The target was the preprotein translocase subunit YajC from Nitrosomonadales.

Target sequence: MVLAAWLIVAILKRYRAHTDGSPPVEKSGNMVRCAVCGVHTPESEAVISGGQHYCCEAHFLQRKKE

Starting antibody Fv, with VH and VL each numbered sequentially: VH: QVQLQESGPGLVKPSETLSLTCTVSGGSISSPLNSNGWIRQPPGKGLEWIGSIDSDGDTYYNPSLKSRVTISVDTSKNQFSLKMNSMTAADTAVYYCARTAPKRIESIGAIILDALAYWGQGTLVTVSS VL: QSALTQPPSVSGAPGQRVAISCTGSSANSGAGLLVHWYQQLPRTAPKLLIYGNSYRASGVPDRFSGSQSGTSASLVITGLQPEDEADYFCQSLDSSSDEYVFGTGTKVTVL

All structures and effects described here were computed, and none was measured by experiment.

## Variant 1: VH L33F + G109N

The predicted interface for L33F + G109N was about as good as that of the starting design, the first reference. VH Leu33 in CDR-H1 had packed against target Glu57, while VH Gly109 in CDR-H3 had grazed target Ser44. Neither replacement could be placed reliably, so the tie went unexplained. The reference was retained.

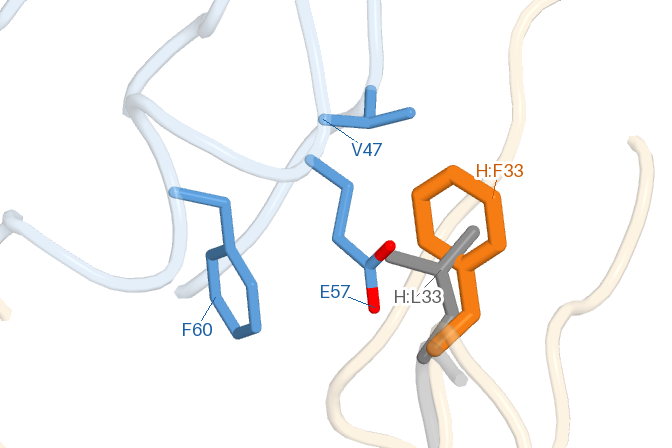
VH L33F near target Val47, Glu57 and Phe60, with the old side chain gray, the new one orange and target residues blue. Only one of the repeated predictions is pictured each time, with dashes for its possible hydrogen bonds; the description keeps to bonds found in a majority of the models.

## Variant 2: VH I108T

For I108T, predicted binding was stronger. In CDR-H3, VH Thr108 kept isoleucine's contact with target Glu43 and added a backbone hydrogen bond to target Ser44. A smaller, polar side chain may have let the loop settle against this polar helical turn. I108T entered the reference.

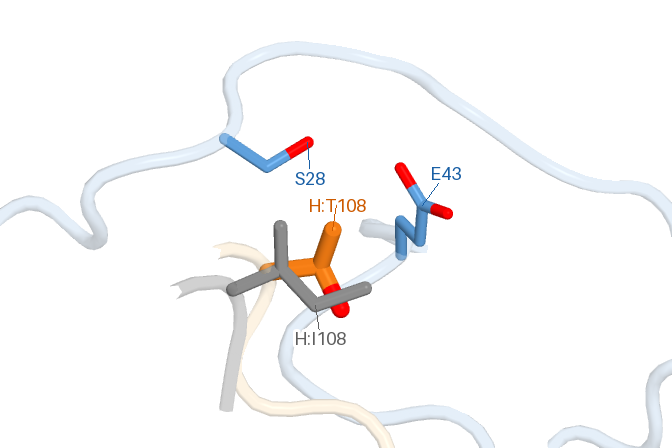
VH I108T with target Ser28 and Glu43, the old binder superimposed on the new pose.

## Variant 3: VH Y60L + A110D

The Y60L + A110D variant was predicted to be a far worse binder than the reference. VH Tyr60 in CDR-H2 had rested on target Lys64, and VH Ala110 in CDR-H3 on target Glu43 and Ile48. The new residues had no dependable placement. Aspartate between an acid and a hydrocarbon side chain was plausibly unfavorable, but losing the tyrosine could also have mattered. Both mutations were dropped.

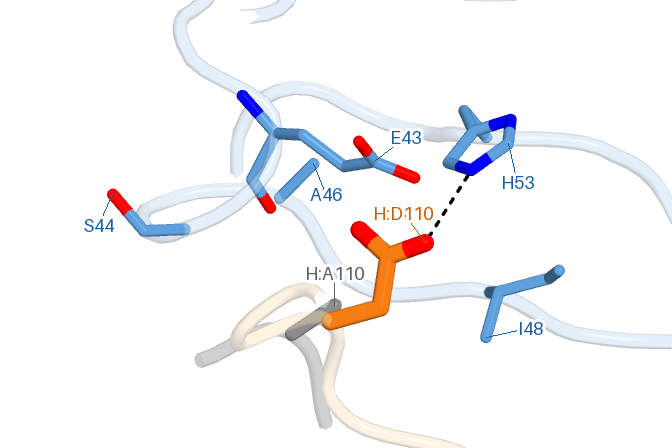
VH A110D with target Glu43, Ser44, Ala46, Ile48 and His53.

## Variant 4: VL L33A + S95P

In the model, L33A + S95P appeared to improve binding. In CDR-L3, VL Ser95 had contacted target Gly50, whereas Pro95 packed against target Gln52, perhaps also stiffening the loop. VL position 33 in CDR-L1 made no lasting contact with either side chain, but neighboring VL Leu34 now reached target Ile48. Either mutation could have contributed, and both were kept.

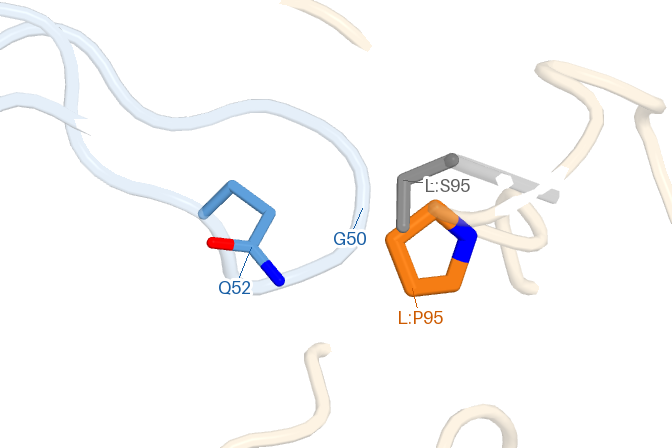
VL S95P with target Gly50 and Gln52.

## Variant 5: VH D58Y + L113F

With D58Y + L113F in place, the binder was expected to underperform the reference. VH Leu113 in CDR-H3 had packed against target Val47 and Phe60, its backbone hydrogen-bonded to target Ile48. Phenylalanine preserved these contacts and added packing on target Ile48 and Ser49. In CDR-H2, VH Tyr58 lay against target Lys64, where aspartate had only brushed target Leu61. Meanwhile, VL Asp98 lost its packing on target Arg63, suggesting that the added bulk shifted the fit. Neither mutation was kept.

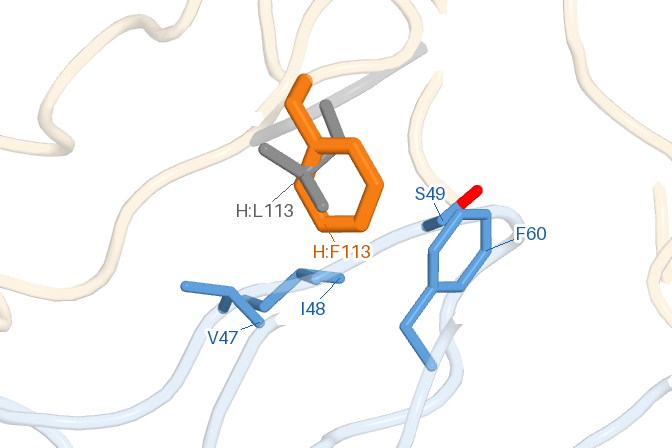
VH L113F with target Val47, Ile48, Ser49 and Phe60.

## Variant 6: VH L113V + VL D98N

Predicted affinity after L113V + D98N stood above that of the reference. VH Val113 kept leucine's contacts and added target Ser49, while VH Leu33 reached target Val47. Valine favors an extended backbone, which may have suited pairing with the target strand. In CDR-L3, VL Asn98 replaced a salt bridge to target Arg63 with a hydrogen bond and gave up contact with target Lys64. The pair was carried forward, with the individual contributions unresolved.

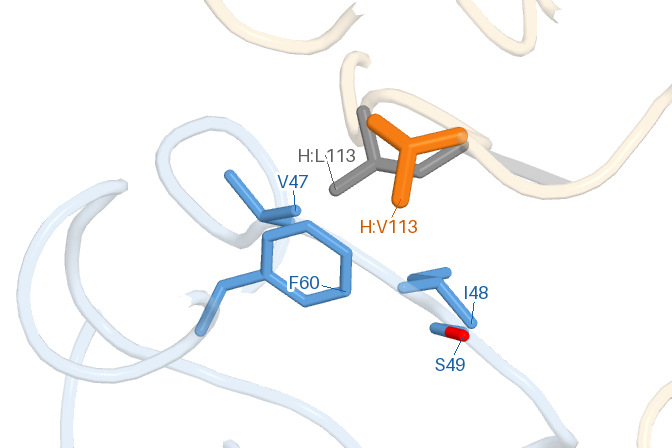
VH L113V with target Val47, Ile48, Ser49 and Phe60.

## Variant 7: VH A110R

The computed interface for A110R was poorer than that of the reference. Like alanine, VH Arg110 contacted target Glu43 and Ile48, and it added a hydrogen bond to target His53. These contacts did not explain the decline, although fitting a long, charged side chain here may have cost more than the bond returned. Alanine was retained.

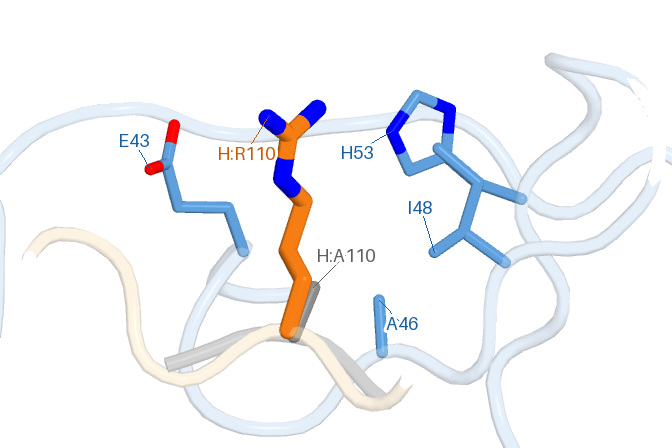
VH A110R with target Glu43, Ala46, Ile48 and His53, the old binder superimposed on the new pose.

## Variant 8: VH L33K + D56L

For L33K + D56L, modelled binding was weaker. VH Lys33 formed a salt bridge with target Glu57 but lost leucine's packing on target Val47. In CDR-H2, VH Leu56 contacted target Leu61 as aspartate had, while nearby VH Asp54 lost its salt bridge to target Arg63. The new ion pair apparently did not offset these losses, and the reference stood.

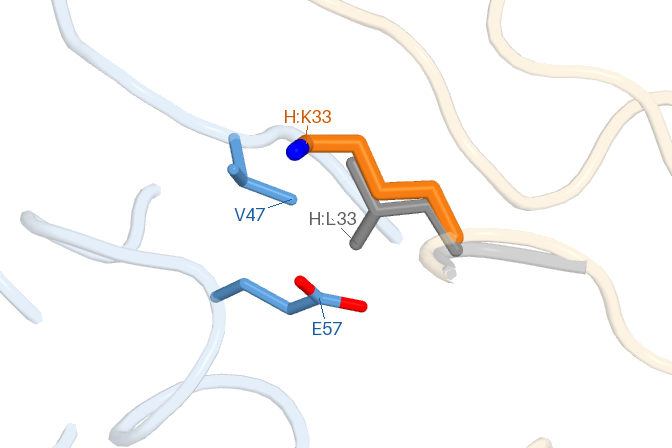
VH L33K with target Val47 and Glu57, the old binder superimposed on the new pose.

## Variant 9: VH A110Y + VL L34F

The A110Y + L34F variant was predicted to bind much less well than the reference. VH Tyr110 added target Ala46 to alanine's contacts, and VL Phe34 in CDR-L1 met target Ile48 as leucine had. VH Leu33 lost its backbone hydrogen bond to target Glu57. Two aromatic rings around Ile48 may have crowded the site and displaced the binder. Both were discarded.

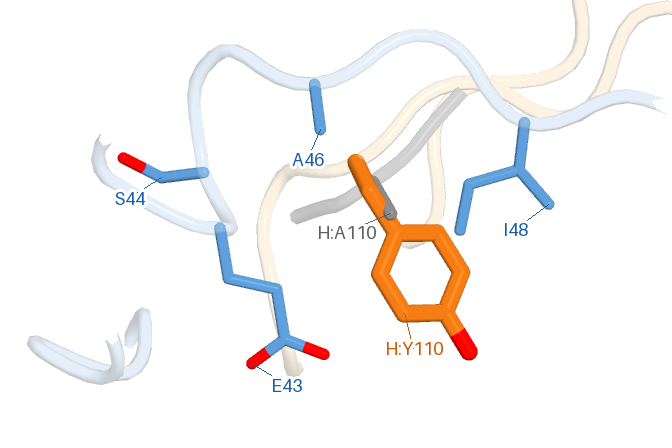
VH A110Y with target Glu43, Ser44, Ala46 and Ile48, the old binder superimposed on the new pose.

## Variant 10: VH L33I + D58G + D114E

In the model, L33I + D58G + D114E appeared to weaken binding. VH Ile33 gained target Phe60 but lost target Val47 and the backbone bond to target Glu57, while VH Gly58 no longer brushed target Leu61. In CDR-H3, the longer VH Glu114 still hydrogen-bonded to the backbone of target Gly50 but no longer packed on target Ser49. VL contacts with target Gln52 and Arg63 also suffered. The damage could not be assigned to one mutation, and none was kept.

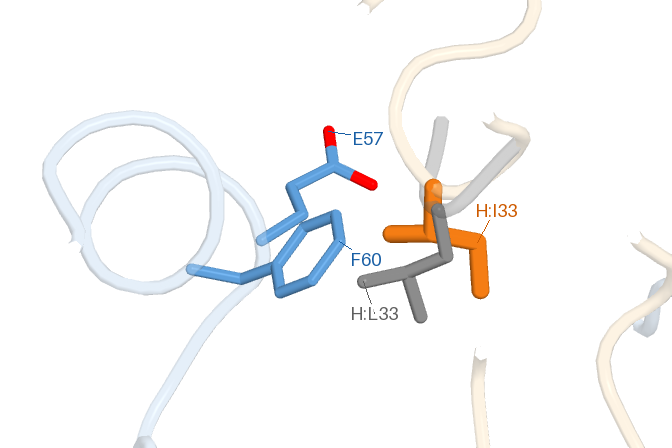
VH L33I with target Glu57 and Phe60, the old binder superimposed on the new pose.

## Variant 11: VH T108D + V113S

With T108D + V113S in place, the binder was expected to fall far short of the reference. VH Asp108 lost both the contact with target Glu43 and the backbone bond to target Ser44, possibly through repulsion between the acids. VH Ser113 still bonded to target Ile48 and touched target Phe60, but lost packing on target Val47 and Ser49. Serine probably covered this hydrophobic patch poorly. The reference was unchanged.

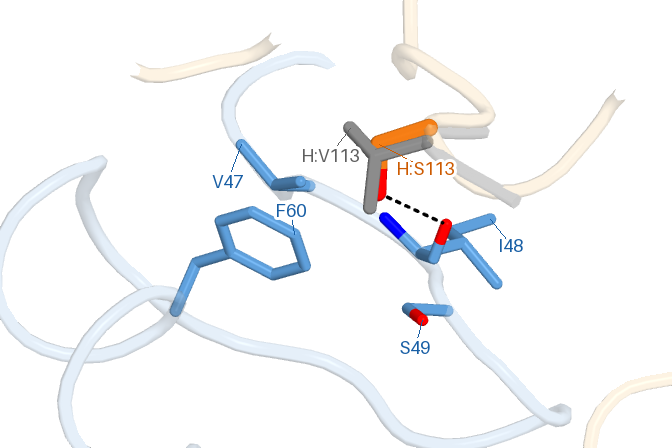
VH V113S with target Val47, Ile48, Ser49 and Phe60, the old binder superimposed on the new pose.

## Variant 12: VH I105V

Predicted affinity after I105V stood about level with that of the reference. VH Ile105 in CDR-H3 had only skimmed target Ile48, and the shorter valine made no persistent contact. That marginal touch apparently contributed little, and the mutation was not adopted.

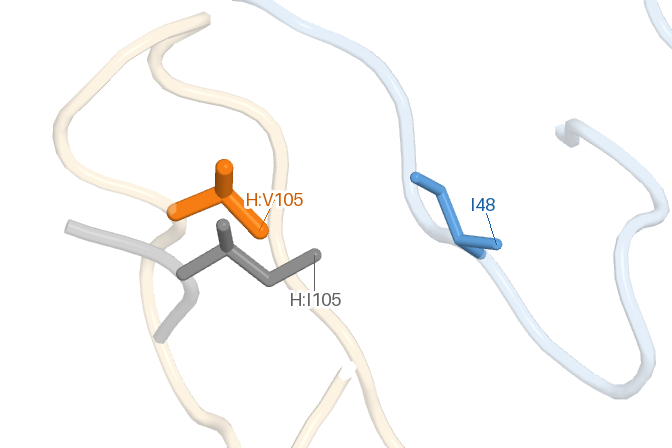
VH I105V with target Ile48.

## Variant 13: VH L33F + I111V + V113I

The predicted interface for L33F + I111V + V113I was roughly equal to that of the reference. VH Phe33 preserved leucine's contacts and added target Cys56, and VH Ile113 reproduced those of valine. In CDR-H3, VH Val111 kept the backbone hydrogen bonds to target Ala46 and Ile48, which needed no particular side-chain contact. These hydrophobic exchanges seemed tolerated, but the reference stayed.

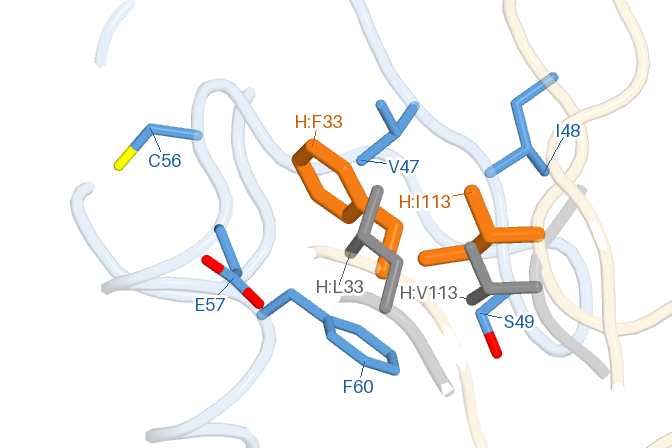
VH V113I and L33F with target Val47, Ile48, Ser49, Cys56, Glu57 and Phe60.

## Variant 14: VH D54Y + G109Q

For D54Y + G109Q, computed binding held about steady. In CDR-H2, VH Tyr54 exchanged the salt bridge to target Arg63 for a hydrogen bond, and packed on target Phe60 instead of Leu61. VH Gln109 formed a backbone bond to target Ser44, which glycine had only grazed. However, VH Leu33 lost target Val47 and its bond to target Glu57. Gains and losses may have cancelled, and neither mutation was adopted.

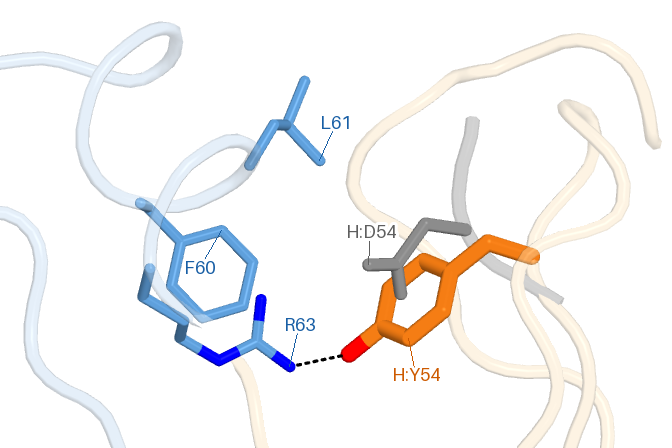
VH D54Y with target Phe60, Leu61 and Arg63.

## Variant 15: VH I105V + VH S107T + VL L34S

The I105V + S107T + L34S variant was predicted to be a better binder than the reference. VH Val105 again lost its slight touch on target Ile48, and VH position 107 in CDR-H3 had no stable contact before or after. VL Ser34 merely brushed target Ile48 and Gly51, while VH Ile112 now packed against Ile48, perhaps using room vacated by leucine. Because I105V alone had been neutral, the gain probably involved one or both of the other mutations. All three were kept.

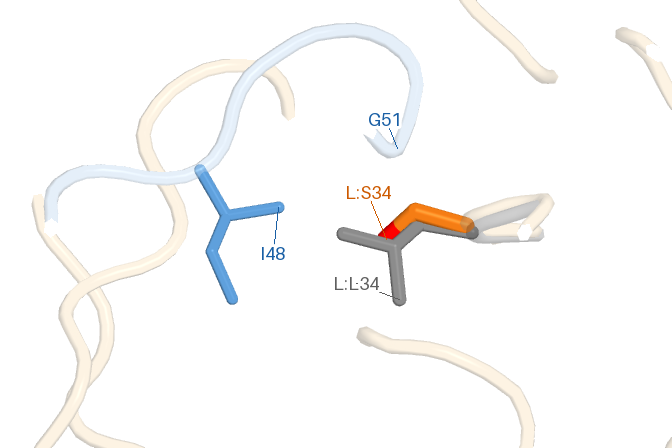
VL L34S with target Ile48 and Gly51, the old binder superimposed on the new pose.

## What the predictions favored

Variant 15 was the best design overall, combining VH I105V + S107T + I108T + L113V with VL L33A + L34S + S95P + D98N. It was predicted to bind far better than the starting design, with moderate confidence in the modelled interface.

Final sequence: VH: QVQLQESGPGLVKPSETLSLTCTVSGGSISSPLNSNGWIRQPPGKGLEWIGSIDSDGDTYYNPSLKSRVTISVDTSKNQFSLKMNSMTAADTAVYYCARTAPKRVETTGAIIVDALAYWGQGTLVTVSS VL: QSALTQPPSVSGAPGQRVAISCTGSSANSGAGASVHWYQQLPRTAPKLLIYGNSYRASGVPDRFSGSQSGTSASLVITGLQPEDEADYFCQSLDPSSNEYVFGTGTKVTVL

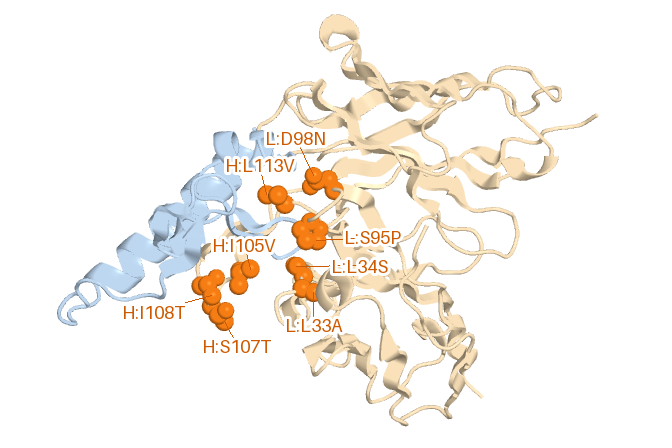
The final complex, with the target pale blue, the binder pale orange and side chains that differ from the start shown as orange spheres.

The predictions favored a CDR-H3 whose backbone paired with target Ala46 and Ile48 through VH positions 111 and 113. Target Val47 and Phe60 were best covered by a compact aliphatic residue at VH 113, valine or isoleucine, supported by leucine or phenylalanine at VH 33. Alanine at VH 110 and isoleucine at VH 112 packed against target Ile48, and small, neutral threonine was preferred at VH 108 beside target Glu43.

Around this core, the best design held the target's Ser49 to Gln52 segment with VH Asp114, VL Leu93 and VL Pro95. It met target Arg63 with VH Asp54, VH Tyr60 and VL Asn98, and target Lys64 with VH Asp58. Hydrogen bonds appeared able to substitute for individual salt bridges to Arg63.

The predictions argued against large or charged residues at VH 110 and, on evidence from combined mutations only, against aspartate at VH 108, lysine at VH 33, serine or phenylalanine at VH 113, and an aromatic ring at VL 34. Extra contacts did not by themselves improve predicted binding, and the favored design relied mostly on modest side chains around the paired backbones.